# Reading a sheet and its edge: a minibinder for a ribonuclease regulator domain

The covered surface was mostly β-sheet, with aromatic and aliphatic side chains on its face, charged residues around its rim and an exposed edge strand. It belonged to a regulator of ribonuclease activity B domain-containing protein from an unclassified Chloroflexota bacterium.

Target sequence: MRSARTRTTSHFLYVPDRVAAERAGKALARAGFRSEAGPASDGDDWLVIATHDEVAERDREVATQEAMREIAIAVGGTYNGYAVRDTGVD

Starting binder, 89 residues: SQVRFEVRLLPDGDFELVRVAPEGRETGDRYRVRVRGDTLEIPEVEDPDERELVRAAAEYAFELFKRGDSELELVLPSAEEYRRYRRAR

The predicted pose of the binder on its target:
Amino acid sequence: MRSARTRTTSHFLYVPDRVAAERAGKALARAGFRSEAGPASDGDDWLVIATHDEVAERDREVATQEAMREIAIAVGGTYNGYAVRDTGVD
Amino acid sequence: SQVRFEVRLLPDGDFELVRVAPEGRETGDRYRVRVRGDTLEIPEVEDPDERELVRAAAEYAFELFKRGDSELELVLPSAEEYRRYRRAR
Repeated sequence: MRSARTRTTSHFLYVPDRVAAERAGKALARAGFRSEAGPASDGDDWLVIATHDEVAERDREVATQEAMREIAIAVGGTYNGYAVRDTGVD
Repeated sequence: SQVRFEVRLLPDGDFELVRVAPEGRETGDRYRVRVRGDTLEIPEVEDPDERELVRAAAEYAFELFKRGDSELELVLPSAEEYRRYRRAR
């Protein structure tokens, strides 16, 4: 019996090139996130998607957004928000 | 000050973005995004700030739907904050 639904949150960073995307991926991994990267649909930017499964806690969400923003800035990019989905696993 | 959309994959493979008011379920504007292969057709949006947010939301939703999701909630920066990010790019 599930005690709580797993909440998957994906964060979106735009970064200027593949090298920046690779650097962002390393920083995200050190912070405990899985990440994927690919060219953004418009322009030369790259879209980096950072994913972490968690039970939703509102206070931790703000701290996470700040961490994402700091990582994005460090690689010359921007933090552009997040998506939430219930995975329903288990 | 954050902008929220609820996103639902439609049976024909298109998807719908619904602007969500912060105070509750009051639905705002709805935007149907057409999917043509790897290309998204975004409806005309007269407000340039809303247009930018809708375009970003559509891209994020498309990338996540490729992973098998069918419903999402997206939270983006305010239109003002998003505009600042765009200028820095």

The binder laid its first helix across the target's Phe12, Tyr14 and Ile49, paired its fifth strand with the target's Tyr82 and Val84, and set its second helix near the target's Thr78. All structures and binding effects described here were computed, not measured. Each candidate carried substitutions in the binder and was compared with the incumbent, the best design so far, initially the starting one.

## Ile59, Arg60, Val73 and Arg85

With isoleucine in place of Glu59, arginine in place of Tyr60, valine in place of Glu73 and arginine in place of Tyr85, predicted affinity decreased. In the first helix, Ile59 lost glutamate's hydrogen bonds to the target's Tyr14 and Ser41, while Arg60 bonded to Tyr14 but left Asn80. Val73 kept the strand pairing, and Arg85 only grazed the target's Thr78. No single cause was isolated.

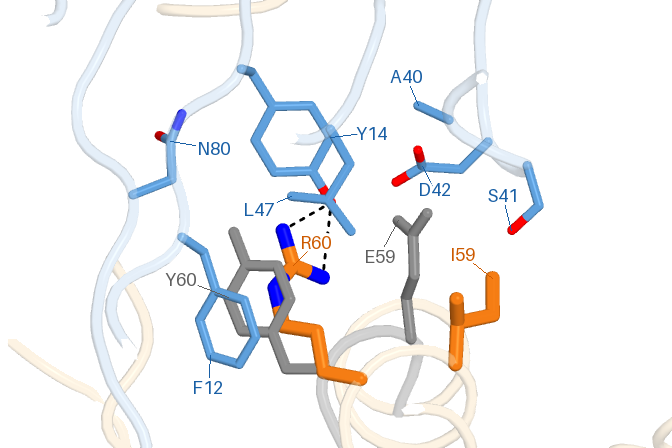
Arg60 and Ile59 near the target's Phe12, Tyr14 and Ser41, with old side chains gray, new ones orange and target residues blue. These views use one predicted model apiece and draw its polar contacts as dashes; the discussion ignores those that don't recur across predictions.

## Ile72 and Glu74

Computed binding went down with isoleucine in place of Leu72 and glutamate in place of Leu74, both in the pairing strand. Leu74 had rested on the target's Ala83, whereas Glu74 engaged Val84. The binder shifted, and its Val75 lost the backbone bond to the target's Tyr82. A charge at a nonpolar position may have disturbed the pairing.

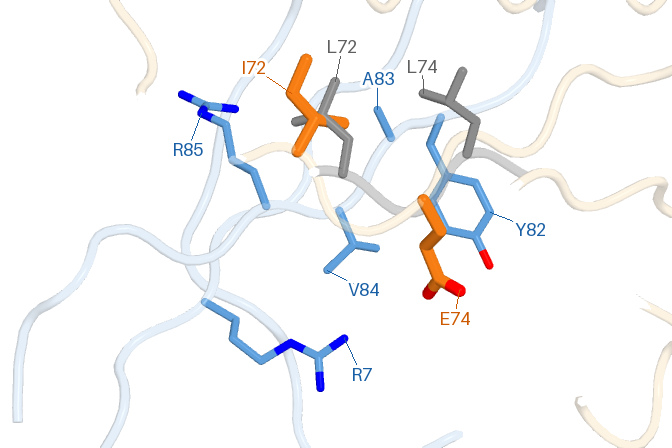
Glu74 and Ile72 beside the target's Ala83, Val84 and Arg85.

## Asp63 and Gln73

Aspartate in place of Glu63 and glutamine in place of Glu73 made the binder far less likely to bind, by the model. Glu63 had reached from the first helix to the target's Ile49, and aspartate is shorter and less suited to helices. No reliable complex emerged to test that explanation.

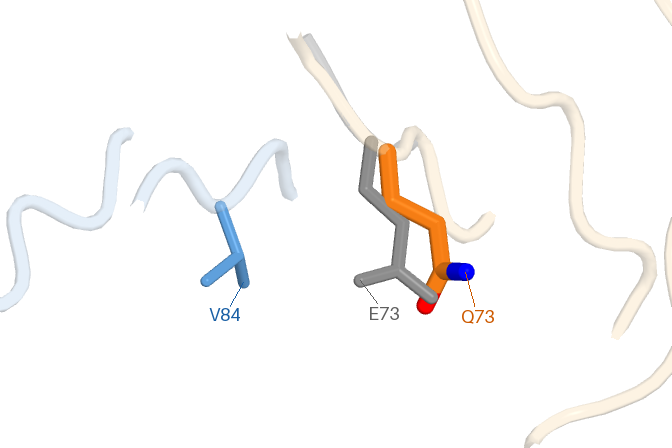
Gln73 with the target's Val84.

## Lys64 and Phe89

Predicted affinity was much lower with lysine in place of Leu64 and phenylalanine in place of Arg89, and the binder's placement became uncertain. Leu64 had lain against the target's Ser10 and Phe12, while terminal Arg89 made only glancing contact. Burying a charge near the phenyl ring was the likelier cost.

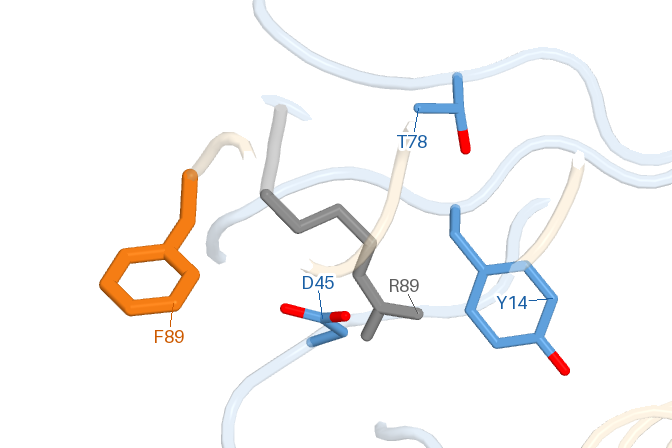
Phe89 with the target's Tyr14, Asp45 and Thr78.

## Asn69 and Gln73

Asparagine in place of Asp69, with glutamine in place of Glu73, lowered predicted affinity. The binder's loop traded its salt bridge to the target's Arg85 for a hydrogen bond, and contacts with the target's Gln65 and Arg69 disappeared. Gln73 preserved the backbone pairing, suggesting that Asp63 had contributed to the earlier, larger loss.

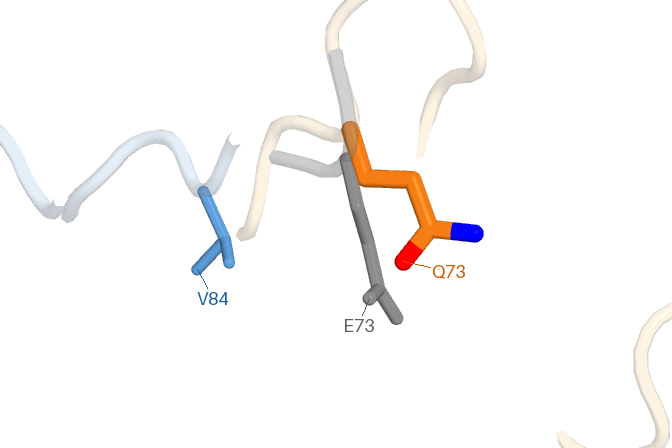
Gln73 beside the target's Val84.

## Ile72 and Lys81

Isoleucine in place of Leu72 and lysine in place of Glu81 left computed binding about level. Ile72 still leaned on the target's Arg85, which pointed to Glu74 as the earlier liability. Lys81, in the second helix, gave up a salt bridge to the target's Arg69 that was apparently dispensable.

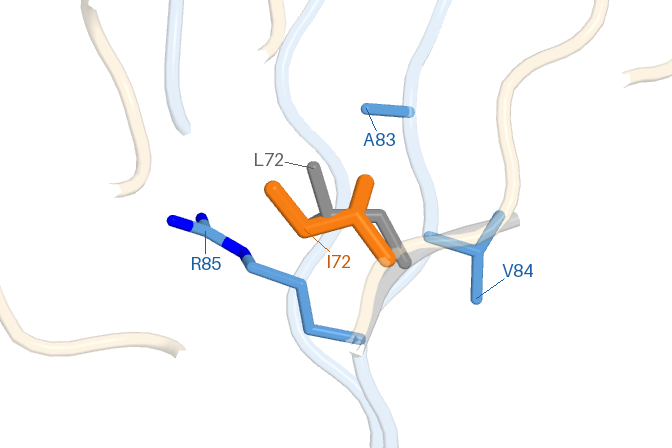
Ile72 near the target's Ala83, Val84 and Arg85.

## Gln69 and Trp75

Predicted affinity hardly changed with glutamine in place of Asp69 and tryptophan in place of Val75. Like asparagine, Gln69 replaced the salt bridge to the target's Arg85 with a hydrogen bond, so that charge pair seemed inessential. Trp75 kept valine's backbone bond and side-chain contact with the target's Tyr82.

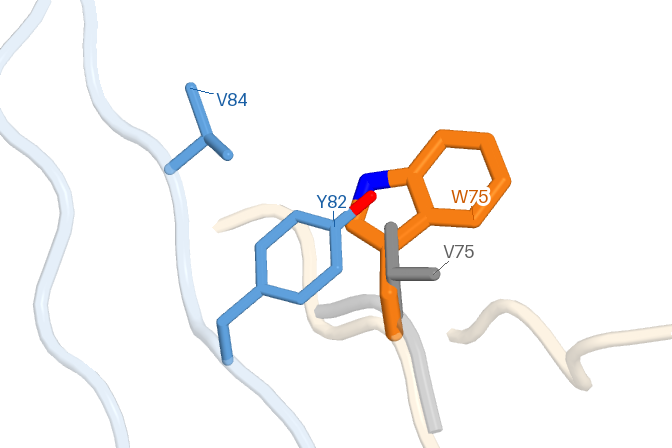
Trp75 near the target's Tyr82 and Val84.

## Ile59 and Gln60

Given isoleucine in place of Glu59 and glutamine in place of Tyr60, the binder was about as likely to bind, by the model. Ile59 lay against the target's Asp42, removing a clash of negative charges along with glutamate's hydrogen bonds. Gln60 left the target's Tyr14 but held Phe12 and bonded to the Asn80 backbone. Gains and losses may have balanced.

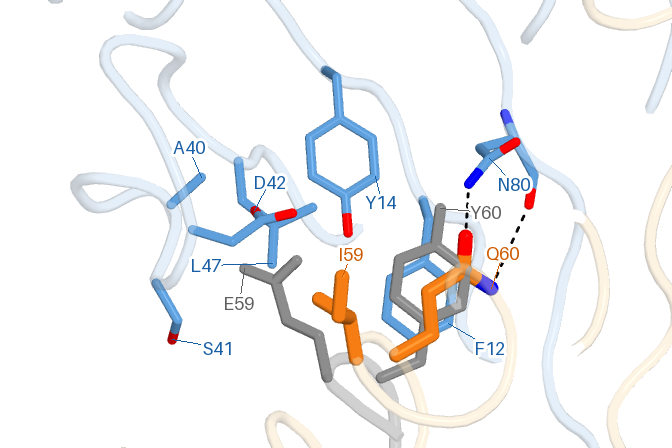
Gln60 and Ile59 near the target's Phe12, Asp42 and Asn80.

## Arg71 and Tyr74

Computed binding went down sharply with arginine in place of Glu71 and tyrosine in place of Leu74. No dependable arrangement was found. Tyrosine may have been too bulky where leucine met the target's Ala83, or Arg71 may have repelled the target's nearby Arg85.

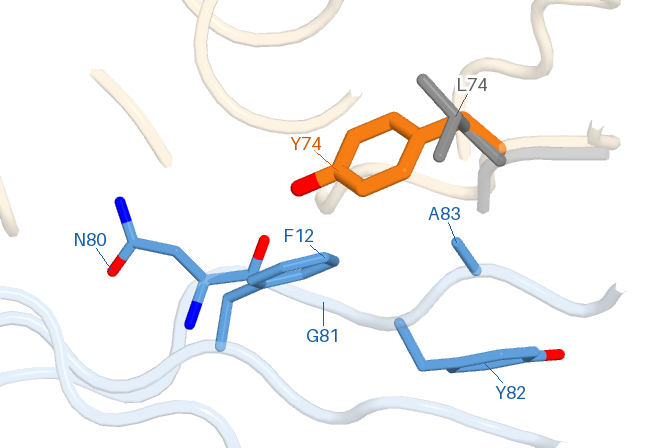
Tyr74 with the target's Phe12, Tyr82 and Ala83.

## Ile59, His60, Gln82 and Arg85

Predicted affinity increased with isoleucine in place of Glu59, histidine in place of Tyr60, glutamine in place of Tyr82 and arginine in place of Tyr85. This candidate became the incumbent. His60 kept tyrosine's contacts with the target's Phe12, Tyr14 and Asn80 and added a hydrogen bond to Tyr14, while Ile59 again met Asp42.

In the second helix, Gln82 remained marginal, and Arg85 bonded to the backbone of the target's Tyr79 despite approaching its like-charged Arg69. Since Ile59 and Arg85 had also appeared in a losing candidate, the compact polar ring of histidine was a plausible, though unisolated, contributor.

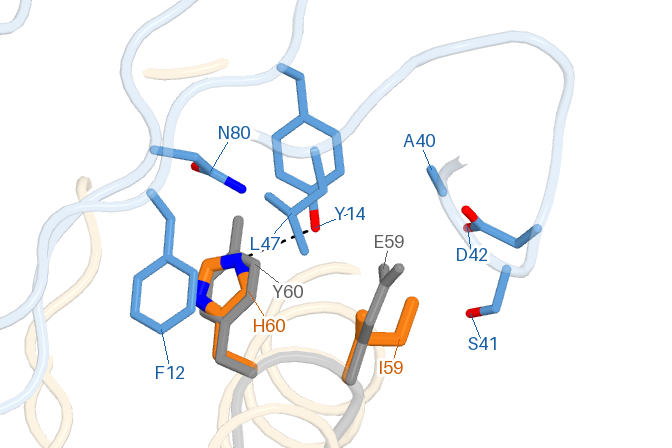
His60 and Ile59 near the target's Phe12, Tyr14, Asp42 and Asn80.

## Ala7 and Val73

Alanine in place of Val7 and valine in place of Glu73 raised computed binding, and both were carried forward. Position 7, in the first strand, stayed clear of the target, and Val73 kept the backbone bond to the target's Val84. No new contact explained the gain, although valine's preference for strands may have helped.

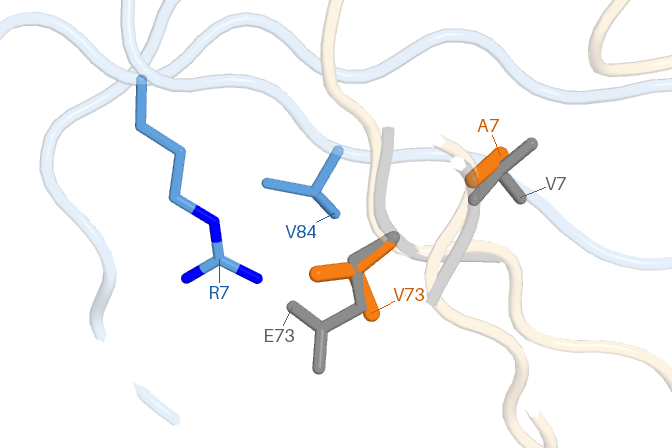
Val73 and Ala7, with the target's Arg7 and Val84.

## Lys75 and Ile76

With lysine in place of Val75 and isoleucine in place of Leu76, predicted affinity was essentially unchanged, and the incumbent stood. Lys75 retained the pairing with the target's Tyr82 and added a hydrogen bond to it. Position 76 still only brushed the target's Asn80.

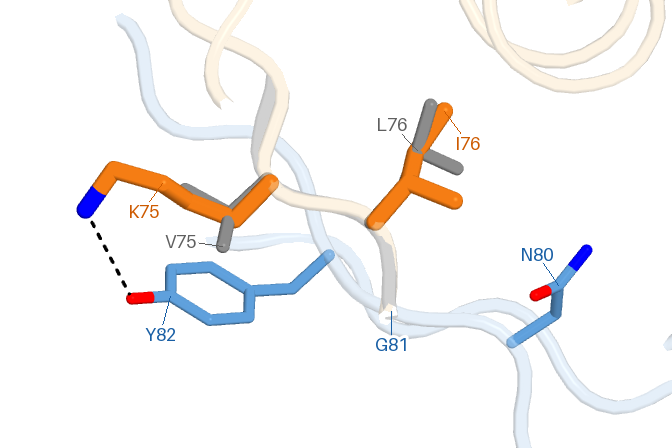
Lys75 and Ile76 along the target's Asn80, Gly81 and Tyr82.

## Ile72 and Ala87

Predicted affinity was higher with isoleucine in place of Leu72 and alanine in place of Arg87, giving a new incumbent. Ile72 drew back from the target's Arg85, and position 87, in the second helix, made no lasting contact before or after. However, the binder's Gln82 now bonded to the target's Asn80, and its Arg89 reached the target's Gly77. The benefit may have been an indirect settling of that helix.

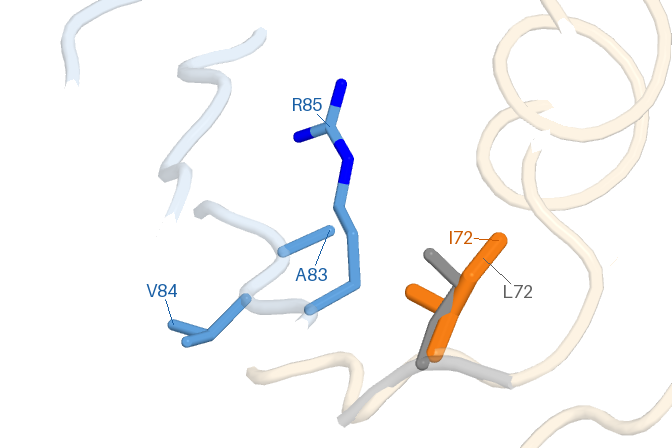
Ile72 alongside the target's Ala83, Val84 and Arg85.

## Ile15 and Asp23

Isoleucine in place of Phe15 and aspartate in place of Glu23 made binding less likely, by the model. Neither the second-strand position nor the loop position engaged the target, yet the binder lost its contact with the target's Asp42, its bond to Asn80 and its contact with Gly77. A change within its own fold may have been responsible.

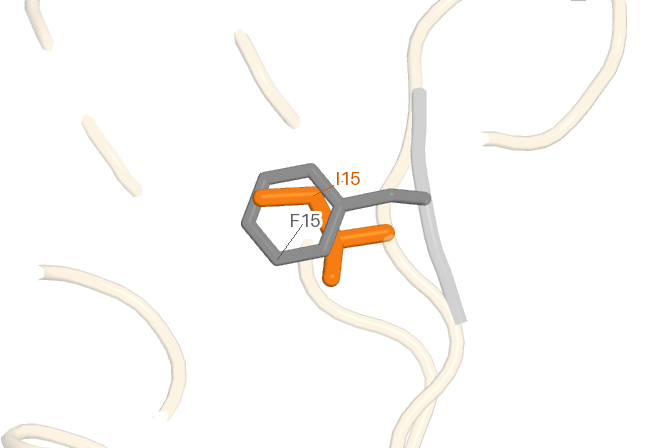
Ile15, with no target residue close enough to be drawn.

## Pro26 and Lys55

Computed binding held steady with proline in place of Glu26 and lysine in place of Arg55. Pro26 sat in a loop away from the interface. Lys55, in the first helix, formed a salt bridge with the target's Asp42, which arginine had only skimmed, but the pair was not adopted.

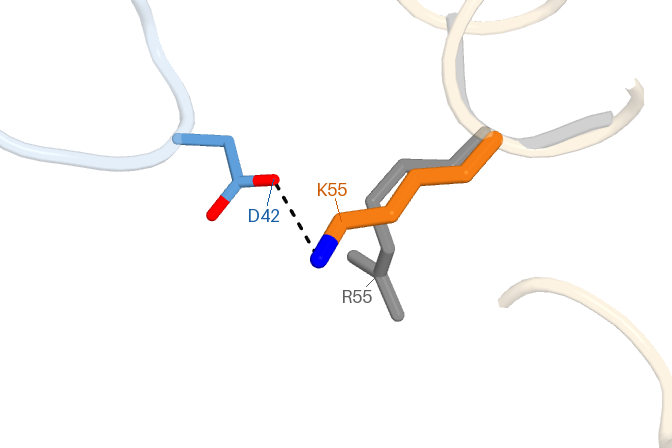
Lys55 near the target's Asp42.

## Gln64, Pro67, Phe76 and Glu82

With glutamine in place of Leu64, proline in place of Arg67, phenylalanine in place of Leu76 and glutamate in place of Gln82, predicted affinity decreased greatly. Gln64 bonded to the target's Ser10 but put a polar group against Phe12. Pro67 abandoned the target's Glu36 and Ile49, and neighbouring helix residues loosened too, suggesting distortion by proline. Phe76 met the target's Asn80 and Glu82 paired with its Arg69, without making up the loss.

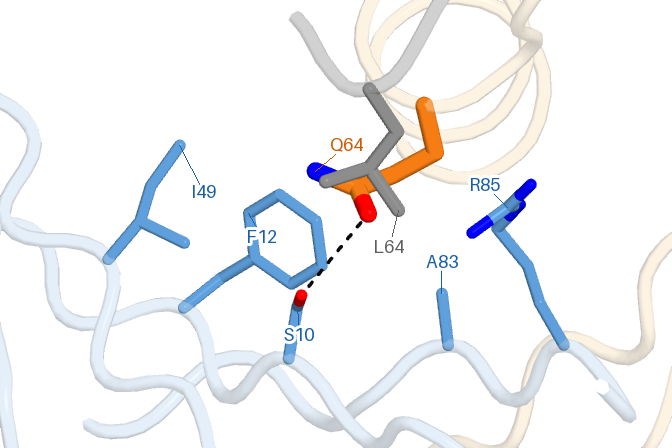
Gln64 among the target's Ser10, Phe12 and Ile49.

## Gly21 and Lys55

Glycine in place of Ala21 and lysine in place of Arg55 left predicted affinity much the same. Loop position 21 stayed away from the target, and Lys55 touched the target's Asp42, this time without a salt bridge.

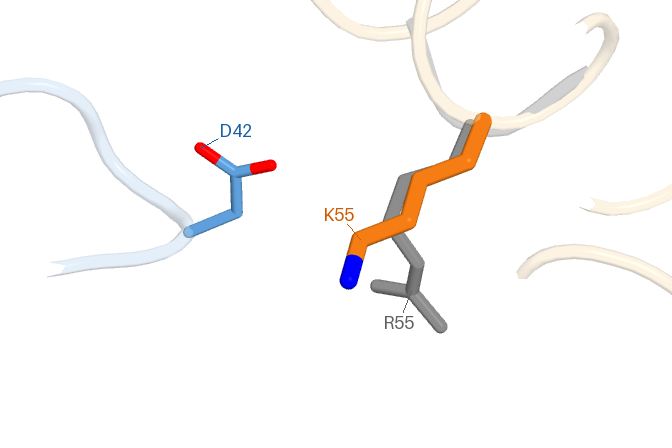
Lys55 beside the target's Asp42.

## The resulting binder

The best design was the incumbent that introduced Ile72 and Ala87, and it also carried Ala7, Ile59, His60, Val73, Gln82 and Arg85. Its predicted affinity was far higher than the start's, and its interface was modelled with confidence.

Final sequence: SQVRFEARLLPDGDFELVRVAPEGRETGDRYRVRVRGDTLEIPEVEDPDERELVRAAAIHAFELFKRGDSEIVLVLPSAEEQRRRRAAR

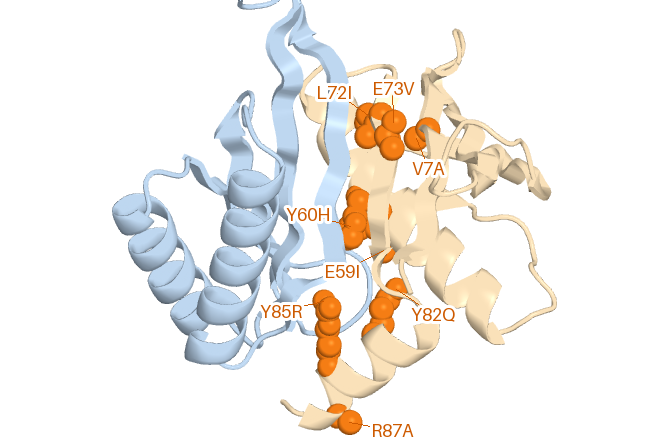
The whole final complex, with the target pale blue, the binder pale orange and side chains that differ from the start as orange spheres.

## What the target asked of a binder

On the sheet face, the predictions favored a polar ring at binder position 60 against the target's Phe12, Tyr14 and Asn80, and leucine at 64 over Phe12. Long side chains at 63 and 67 covered the target's Ile49, with Arg67 also pairing with Glu36.

Along the edge, they favored backbone bonds from binder positions 73 and 75 to the target's Val84 and Tyr82. Valine suited 73, position 75 tolerated varied side chains, and 74 fared best as leucine. At the rim, the best design placed Ile59 by the target's Asp42, Asp69 by its Arg85 and Gln82 by its Asn80, while the binder's Arg85 and Arg89 bonded to the target's backbone at Tyr79 and Gly76.

The predictions disfavored candidates with polar or charged residues at 64, glutamate or tyrosine at 74, aspartate at 63 or proline at 67, although each came with other substitutions. Rim salt bridges seemed to matter less than a well-seated helix and an undisturbed strand pairing.